# Side-chain substitutions in a minibinder for a ClbS/DfsB family protein

An acidic surface is costly to cover, because carboxylates that give up water need other polar partners. The site considered here, on a ClbS/DfsB family four-helix bundle protein from Ktedonobacterales, combines carboxylates and histidines on helices with aromatic residues on neighbouring loops. No binder described here has been made or assayed, and all structures and outcomes are computed.

Target sequence: MDKATLLNTIQTEHARFESLVAPLSEAQLCTTTGAGEWSIKDIMAHIAVWEQLCARWLDEFSHGITPQPAERTDDNSNERIYRENRDRSLAEVQELFHHTHQQLLQQVNLLTQTLSEEDLNASQRFDWTKFWPGASLIAVIADNSYEHYQDHAQHIRCLLDASQI

Starting minibinder, 74 residues: MDFRELIRRAFPRFLELRAEGREDEAYRFFRERLEEVREEMGFSDEELRLLAGNFLRRFQHLVPDVTVEEFFTQ

Predicted complex (target, then binder):
């Protein structure tokens, strides 16, 4: 993947996610379909926290610090993120969602200016990326940005089509 | 081949089949998609487990009873 395509895809897919949820009422955004199920608000916080974690790892990496992505390898991370964020207001989650996206874009933009396309795309070039399928910086970025938006957008569309929210 | 996209499209169908009570069919379907990735990409069993685990972690809250190993056993 070239650098311009990477940056454009992150922005385009985030905007598509925003366009999906923008017309929804607060009731639609905050309603769950059952016990322990996530609302769209919970999904937005979940996306935002992973973007923030990824931005932190990329920031560490850009300063010569080897990231230790403990959250990625902890099977309980998603449940913990859900529990820690579910009581935030919709407005707080929406603000977090926008803020963490800008943080991620800033770090990805920095990497595109300082690394080669080979360094970004190469498999197993940086050991800490081995926890992602493909084992590359692109794989880490994709999983925590545009693939993340795409996967949850598909799920939200299915919920809307089934009239469950 | 975009192996992530192949598995991304497959996981909703897996969930749908399970919700219909078609468990054996759901696991067989998803295992076949993983085999397509193996054939196209030359992925090891460990790499396929990592790929399957990535999608399972993303949606674990919908299927708390599912483990990665179930995609690799009969």
């Amino acid at each position: 993947m070239d650098k311009a395509t990477l940056l454009n895809t992150i922005q385009t897919e985030h905007a598509r996610f925003e366009s999906l949820v923008a017309p929804l009422s607060e009731a639609q955004l905050c309603t769950t379909t059952g016990a322990g199920e996530w609302s769209i608000k919970d999904i937005m916080a979940h996306i935002a926290v992973w973007e923030q974690l990824c931005a932190r790892w990329l920031d560490e990496f850009s300063h010569g610090i080897t990231p230790q992505p403990a959250e990625r390898t902890d099977d309980n991370s998603n449940e913990r993120i859900y529990r820690e964020n579910r009581d935030r207001s919709l407005a707080e989650v929406q603000e977090l969602f926008h803020h963490t996206h800008q943080q991620l874009l800033q770090q990805v933009n920095l990497l595109t200016q300082t690394l080669s396309e080979e360094d970004l795309n190469a498999s197993q070039r940086f050991d800490w990326t081995k926890f992602w399928p493909g084992a590359s910086l692109i794989a880490v970025i994709a999983d925590n940005s545009y693939e993340h938006y795409q996967d949850h957008a598909q799920h939200i569309r299915c919920l809307l089509d089934a009239s469950q929210i | 081949m975009d192996f992530r996209e192949l598995i991304r499209r497959a996981f909703p169908r897996f969930l749908e089949l399970r919700a219909e009570g078609r468990e054996d069919e759901a696991y067989r379907f998803f295992r076949e998609r993983l085999e397509e990735v193996r054939e196209e990409m030359g992925f090891s069993d460990e790499e396929l487990r990592l790929l399957a685990g990535n999608f399972l972690r993303r949606f674990q809250h919908l299927v708390p009873d599912v483990t990665v190993e179930e995609f690799f056993t009969q």

The binder meets the site with helices 1 and 3. Each mutant is built from, and compared with, the best design so far, called the incumbent.

## Helix 1 and the middle of helix 3

R9A shortens a binder arginine on helix 1 that has no lasting contact with the target. The mutant is predicted to bind about as well as the incumbent, which stays in place. Ala9 makes no steady contact either, and a new salt bridge from binder Arg57 to target Asp75 brings no evident benefit.

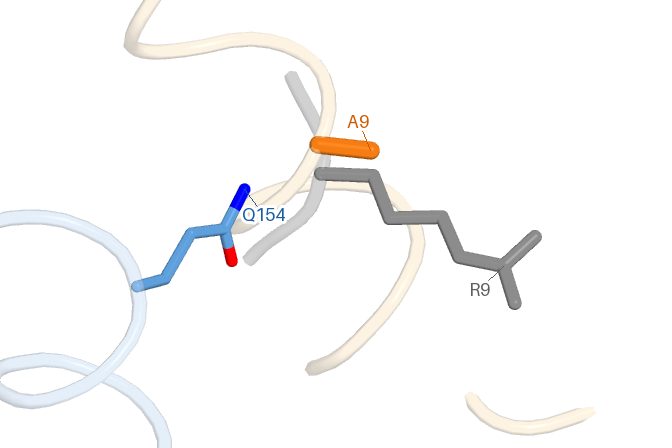
R9A near target Gln154, with the old side chain in gray, the new one in orange and the target in blue. In every panel, a dashed line is a polar contact in that particular model; the text counts only contacts that most of the models share.

R58Q replaces a helix 3 arginine that forms salt bridges with target Asp143 and Asp151, hydrogen-bonds to the Asp143 backbone and lies against His148 and Asp151. Far weaker binding is expected, and the mutant cannot be placed reliably on the target. Glutamine, being shorter and neutral, probably cannot link the two carboxylates.

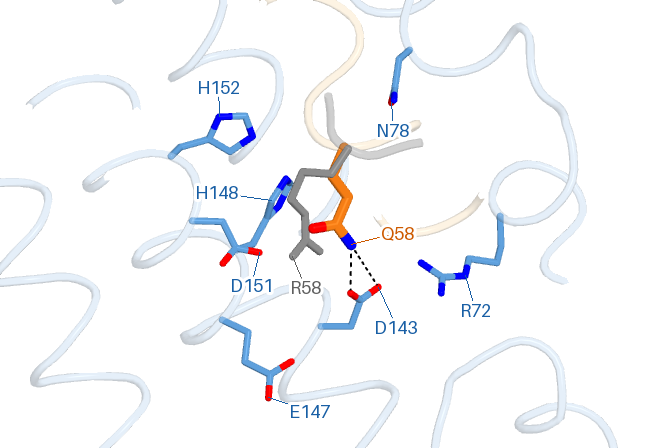
R58Q among target Asp143, His148, Asp151 and His152.

R8Y puts an aromatic ring on helix 1, where binder Arg8 rests on target Asp151 and pairs with its charge. The prediction is a far looser complex, with no dependable binding geometry. Loss of the positive charge is a likely cause, and the ring may also fit poorly.

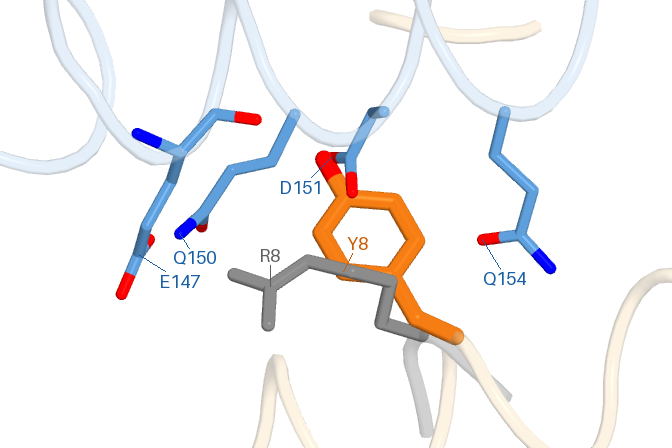
R8Y overlaid on the incumbent's pose, beside target Glu147, Gln150, Asp151 and Gln154.

N54R lengthens a binder residue that hydrogen-bonds to target Arg72 and Asp143 and touches Pro133. With this substitution the modelled complex weakens greatly, and its arrangement becomes uncertain. An amide can both donate and accept hydrogen bonds, which suits partners of opposite charge. Arginine probably crowds the space and repels target Arg72.

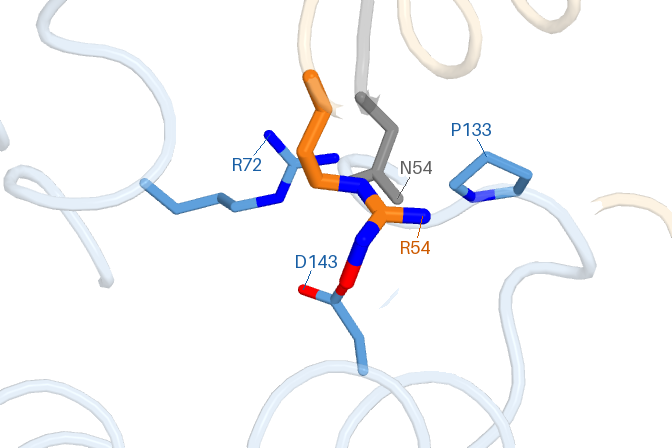
N54R with target Arg72, Pro133 and Asp143.

## The flanks of the interface and beyond

R4M removes the charge of binder Arg4, which lies along target Glu147 in a salt bridge. The mutant is computed to bind far worse, and no trustworthy pose emerges. Methionine keeps a long, flexible chain, so the missing ion pair is the likelier explanation.

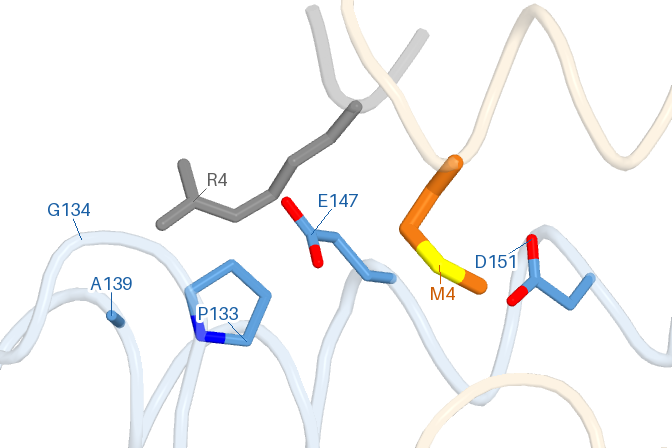
R4M near target Pro133, Glu147 and Asp151.

F59Y adds a hydroxyl to the binder ring that sits against target Asp151 and His152. Binding is expected to fall far below the incumbent's. The mutant has no well-defined placement, but the hydroxyl may lack room or be buried without a partner.

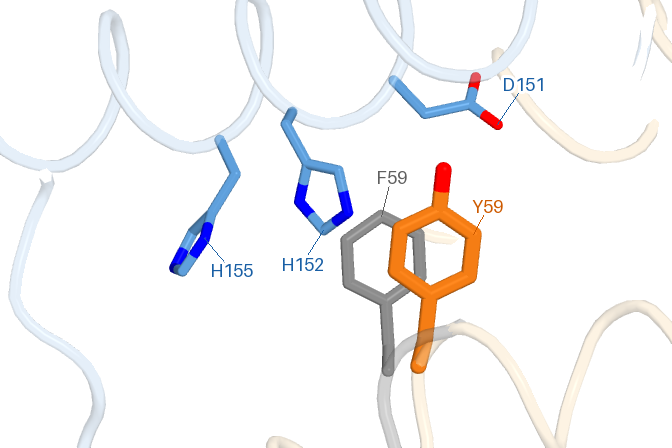
F59Y overlaid on the incumbent's pose, with target Asp151, His152 and His155.

L50V shortens the binder leucine that touches Pro133 in a target loop. The predicted complex is far looser, and its contacts cannot be assigned. Valine may fail to reach the proline, and its β-branch is less favorable in a helix.

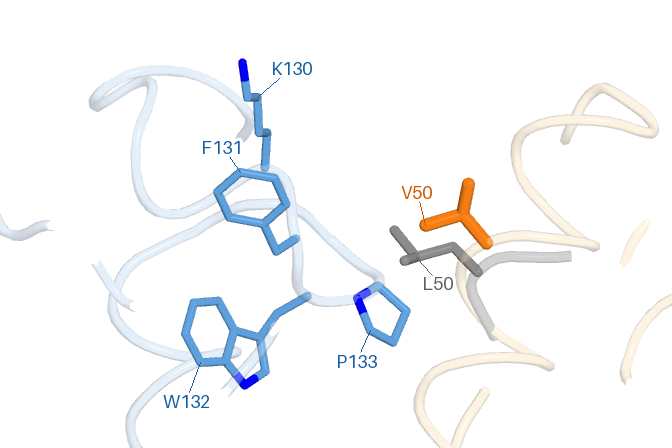
L50V overlaid on the incumbent's pose, beside target Lys130, Phe131, Trp132 and Pro133.

R18Y, again made from the starting design, changes a helix 1 residue with no persistent target contact. The modelled complex strengthens, and this mutant becomes the incumbent. Tyr18 also stays off the target, so the contacts do not explain the gain.

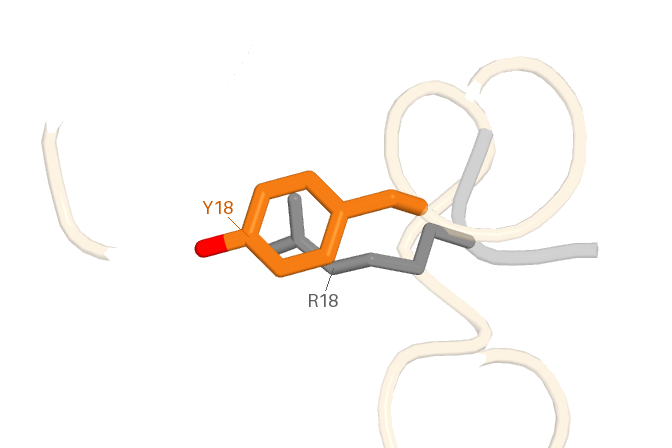
R18Y, with no target residue near enough to draw.

L50I moves the branch point of binder Leu50, which in the new incumbent lies against target Phe131, Trp132 and Pro133. The mutant is predicted to bind far worse and has no reliable pose. Isoleucine matches leucine in size and is similarly hydrophobic, which points to the β-branched shape it shares with valine.

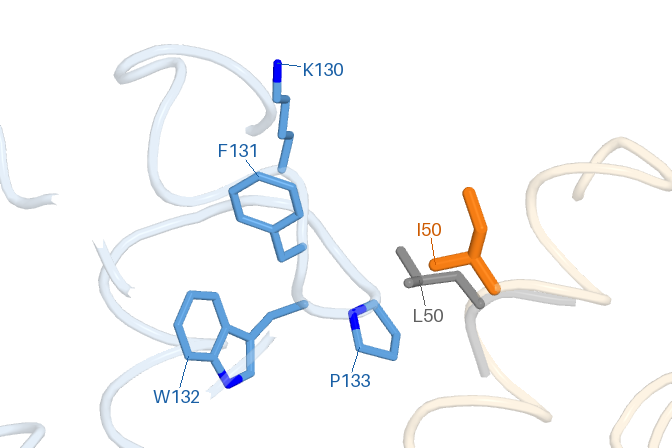
L50I overlaid on the incumbent's pose, facing target Phe131, Trp132 and Pro133.

H61Y enlarges the binder ring that rests on target Trp38. Weaker binding is expected than for the incumbent. Tyr61 keeps that contact and also touches and hydrogen-bonds to target His155. Elsewhere, binder Arg4 gains a salt bridge to target Asp151, while binder Asn54 leaves target Pro133. The larger ring may shift helix 3 at a cost that the added bonds do not repay.

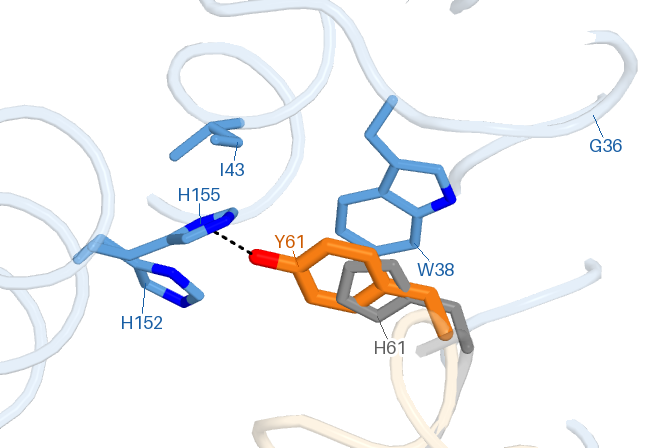
H61Y with target Trp38, His152 and His155.

## Helix 1 and the surroundings of target Asp151

F3Y adds a hydroxyl to binder Phe3, which makes no regular contact with the target. The prediction is a far tighter complex, and the substitution joins R18Y in the incumbent. Tyr3 does not engage the target itself. However, binder Arg4 now pairs with target Asp151, binder Phe55 meets the same aspartate, and binder Pro12 reaches target Cys158, while binder Leu51 loses target Pro133. The effect appears indirect, perhaps through the way the helices are seated.

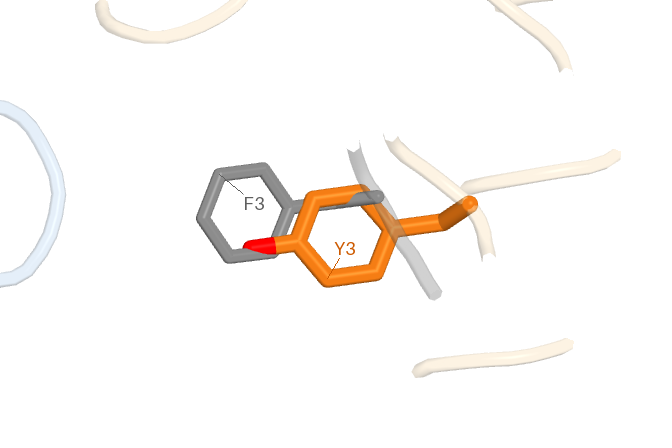
F3Y, with no target residue within drawing range.

R9A is now made in this background, where binder Arg9 grazes target Gln154. The modelled complex weakens, so Arg9 is retained. Ala9 has no steady partner, binder Arg4 loses its bridge to target Asp151, and binder Arg8 parts from target Gln154. Since the same substitution is neutral in the starting design, Arg9 may support contacts that form only in the later arrangement.

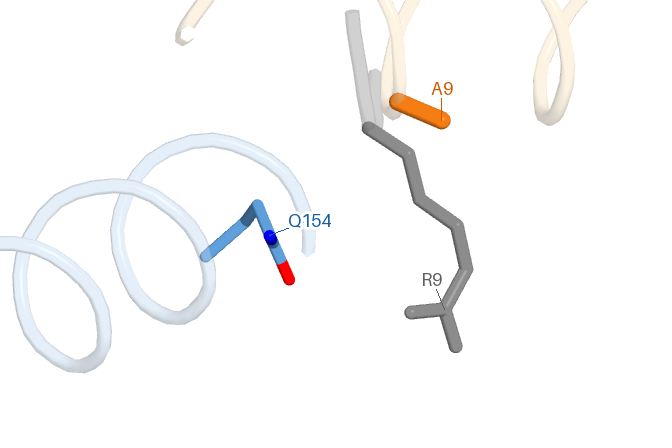
R9A beside target Gln154.

R8M replaces a binder arginine that now bridges to target Asp151, hydrogen-bonds to Gln150 and lies against both of these and Gln154. The mutant is computed to bind far worse. Met8 still touches Asp151 and Gln154 but forms no polar bonds. Binder Phe55 and Arg58 also lose contact with target Asp151 and His152, respectively. Together with R8Y, this suggests that packing alone cannot replace the guanidinium group.

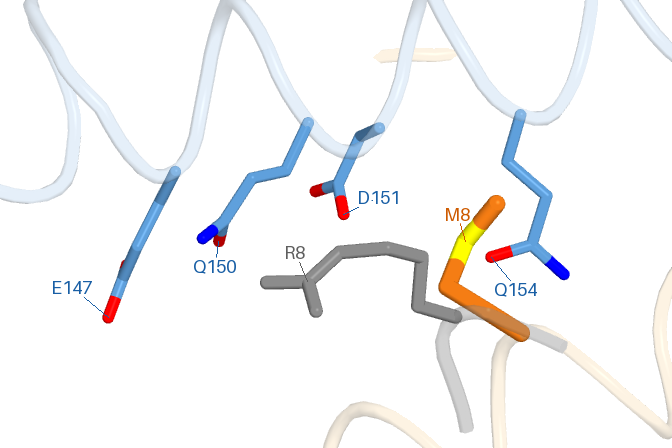
R8M among target Glu147, Gln150, Asp151 and Gln154.

F55Q substitutes an amide for the binder ring lying against target Asp151. Stronger binding is expected, and the mutant takes over as incumbent. Gln55 hydrogen-bonds to Asp151, plausibly serving the carboxylate better than a nonpolar cover does. Binder Leu50 picks up target Phe131 and Trp132, and binder Arg8 shifts its packing from target Gln150 to Glu147. Binder Arg4 gives up its packing against Glu147 and its bridge to Asp151.

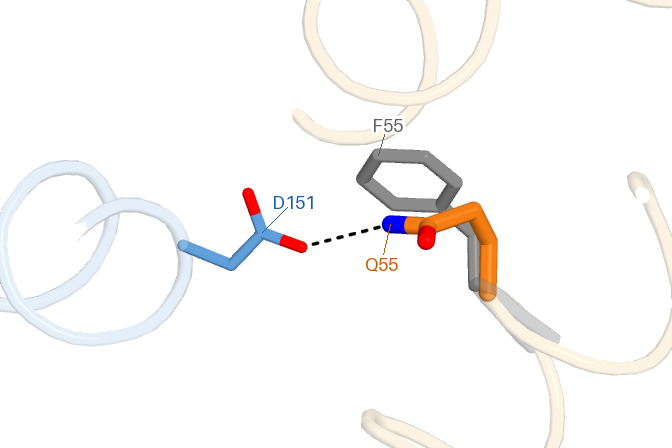
F55Q next to target Asp151.

## Along helix 3

L50E places a carboxylate where binder Leu50 nestles against target Phe131, Trp132 and Pro133. The predicted complex is far looser and has no settled geometry. Burying a charge against this nonpolar loop is probably costly, so the position seems to demand both hydrophobicity and leucine's shape.

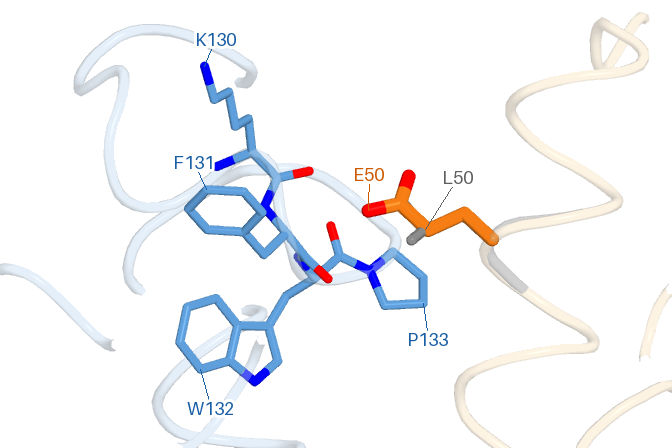
L50E overlaid on the incumbent's pose, near target Lys130, Phe131, Trp132 and Pro133.

R57H alters a binder arginine that hydrogen-bonds to the backbone of target Glu71, Arg72 and Asp74, pairs with Asp75 and lies against the like-charged Arg72. The modelled complex holds about as well as before, and the incumbent is kept. His57 gives up those interactions, retains a backbone hydrogen bond with target Asn78 and rests on target Trp50. Ring packing and relief from repulsion may offset the lost bonds.

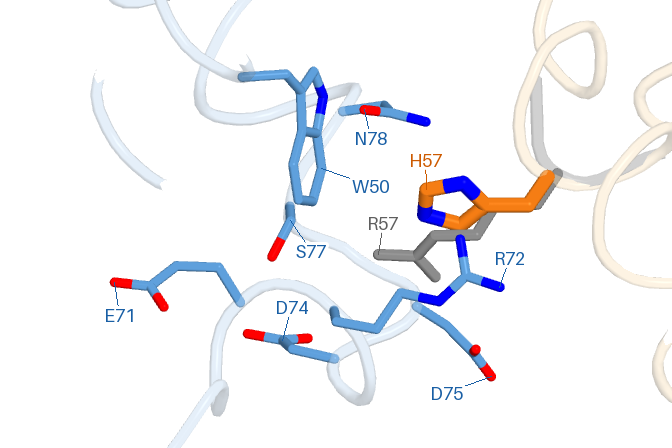
R57H with target Trp50, Arg72, Asp75 and Asn78.

R58Y exchanges the binder arginine spanning target Asp143 and Asp151 for a phenol. The mutant is predicted to bind far worse, with no credible placement on the target. Tyrosine offers bulk and a hydrogen-bond donor, but like glutamine it lacks the positive charge that these aspartates appear to require.

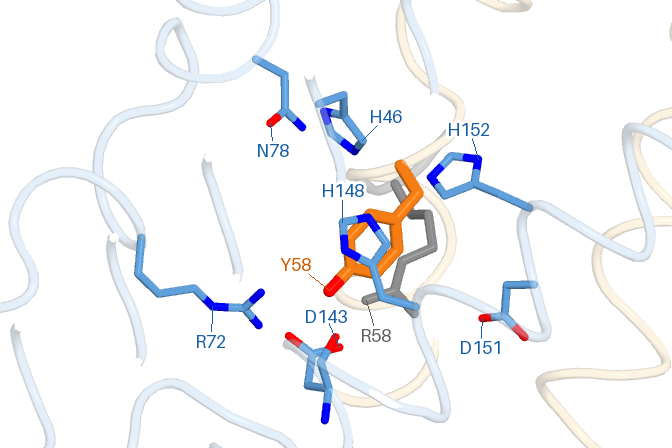
R58Y overlaid on the incumbent's pose, among target Asp143, His148, Asp151 and His152.

H61E puts an acid in place of the binder histidine on target Trp38. Much weaker binding is expected. Glu61 still touches Trp38, and binder Arg58 gains a hydrogen bond to the backbone of target Glu147. However, binder Leu50 loses target Phe131 and Trp132, and binder Gln55 loses its bond to target Asp151. As with tyrosine, a change here seems to disturb contacts farther along helix 3.

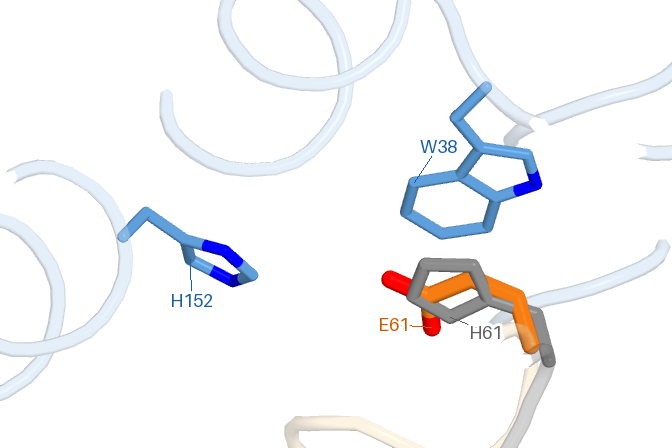
H61E beside target Trp38 and His152.

## The interface as a whole

The best design of the series carries F3Y, R18Y and F55Q, and its predicted binding is far better than that of the start.

Final sequence: MDYRELIRRAFPRFLELYAEGREDEAYRFFRERLEEVREEMGFSDEELRLLAGNQLRRFQHLVPDVTVEEFFTQ

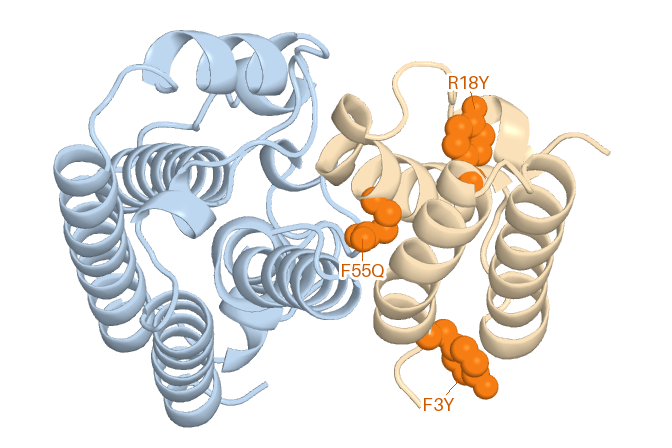
The final complex, with the target in pale blue, the binder in pale orange and the side chains that differ from the start as orange spheres.

The predictions favor a binder that gives the target's central carboxylates charged or polar partners. Binder Arg58 spans target Asp143 and Asp151, while binder Arg8 and Gln55 also bond to Asp151. The small amide of binder Asn54 fits between target Arg72 and Asp143, where arginine is disfavored. Binder Arg4 matters in the starting design, although it has no steady contact in the final one.

Around this polar centre, the predictions favor closely fitted side chains on the binder: leucine at 50 against the target's Phe131–Pro133 loop, phenylalanine at 59 against target Asp151, His152 and His155, and histidine at 61 on target Trp38. Binder position 57 accepts arginine or histidine, and tyrosines at 3 and 18 help without steady target contact. The changes to avoid in the binder are neutral residues at 8 or 58, β-branched or acidic residues at 50, a hydroxyl on the ring at 59, and tyrosine or glutamate at 61.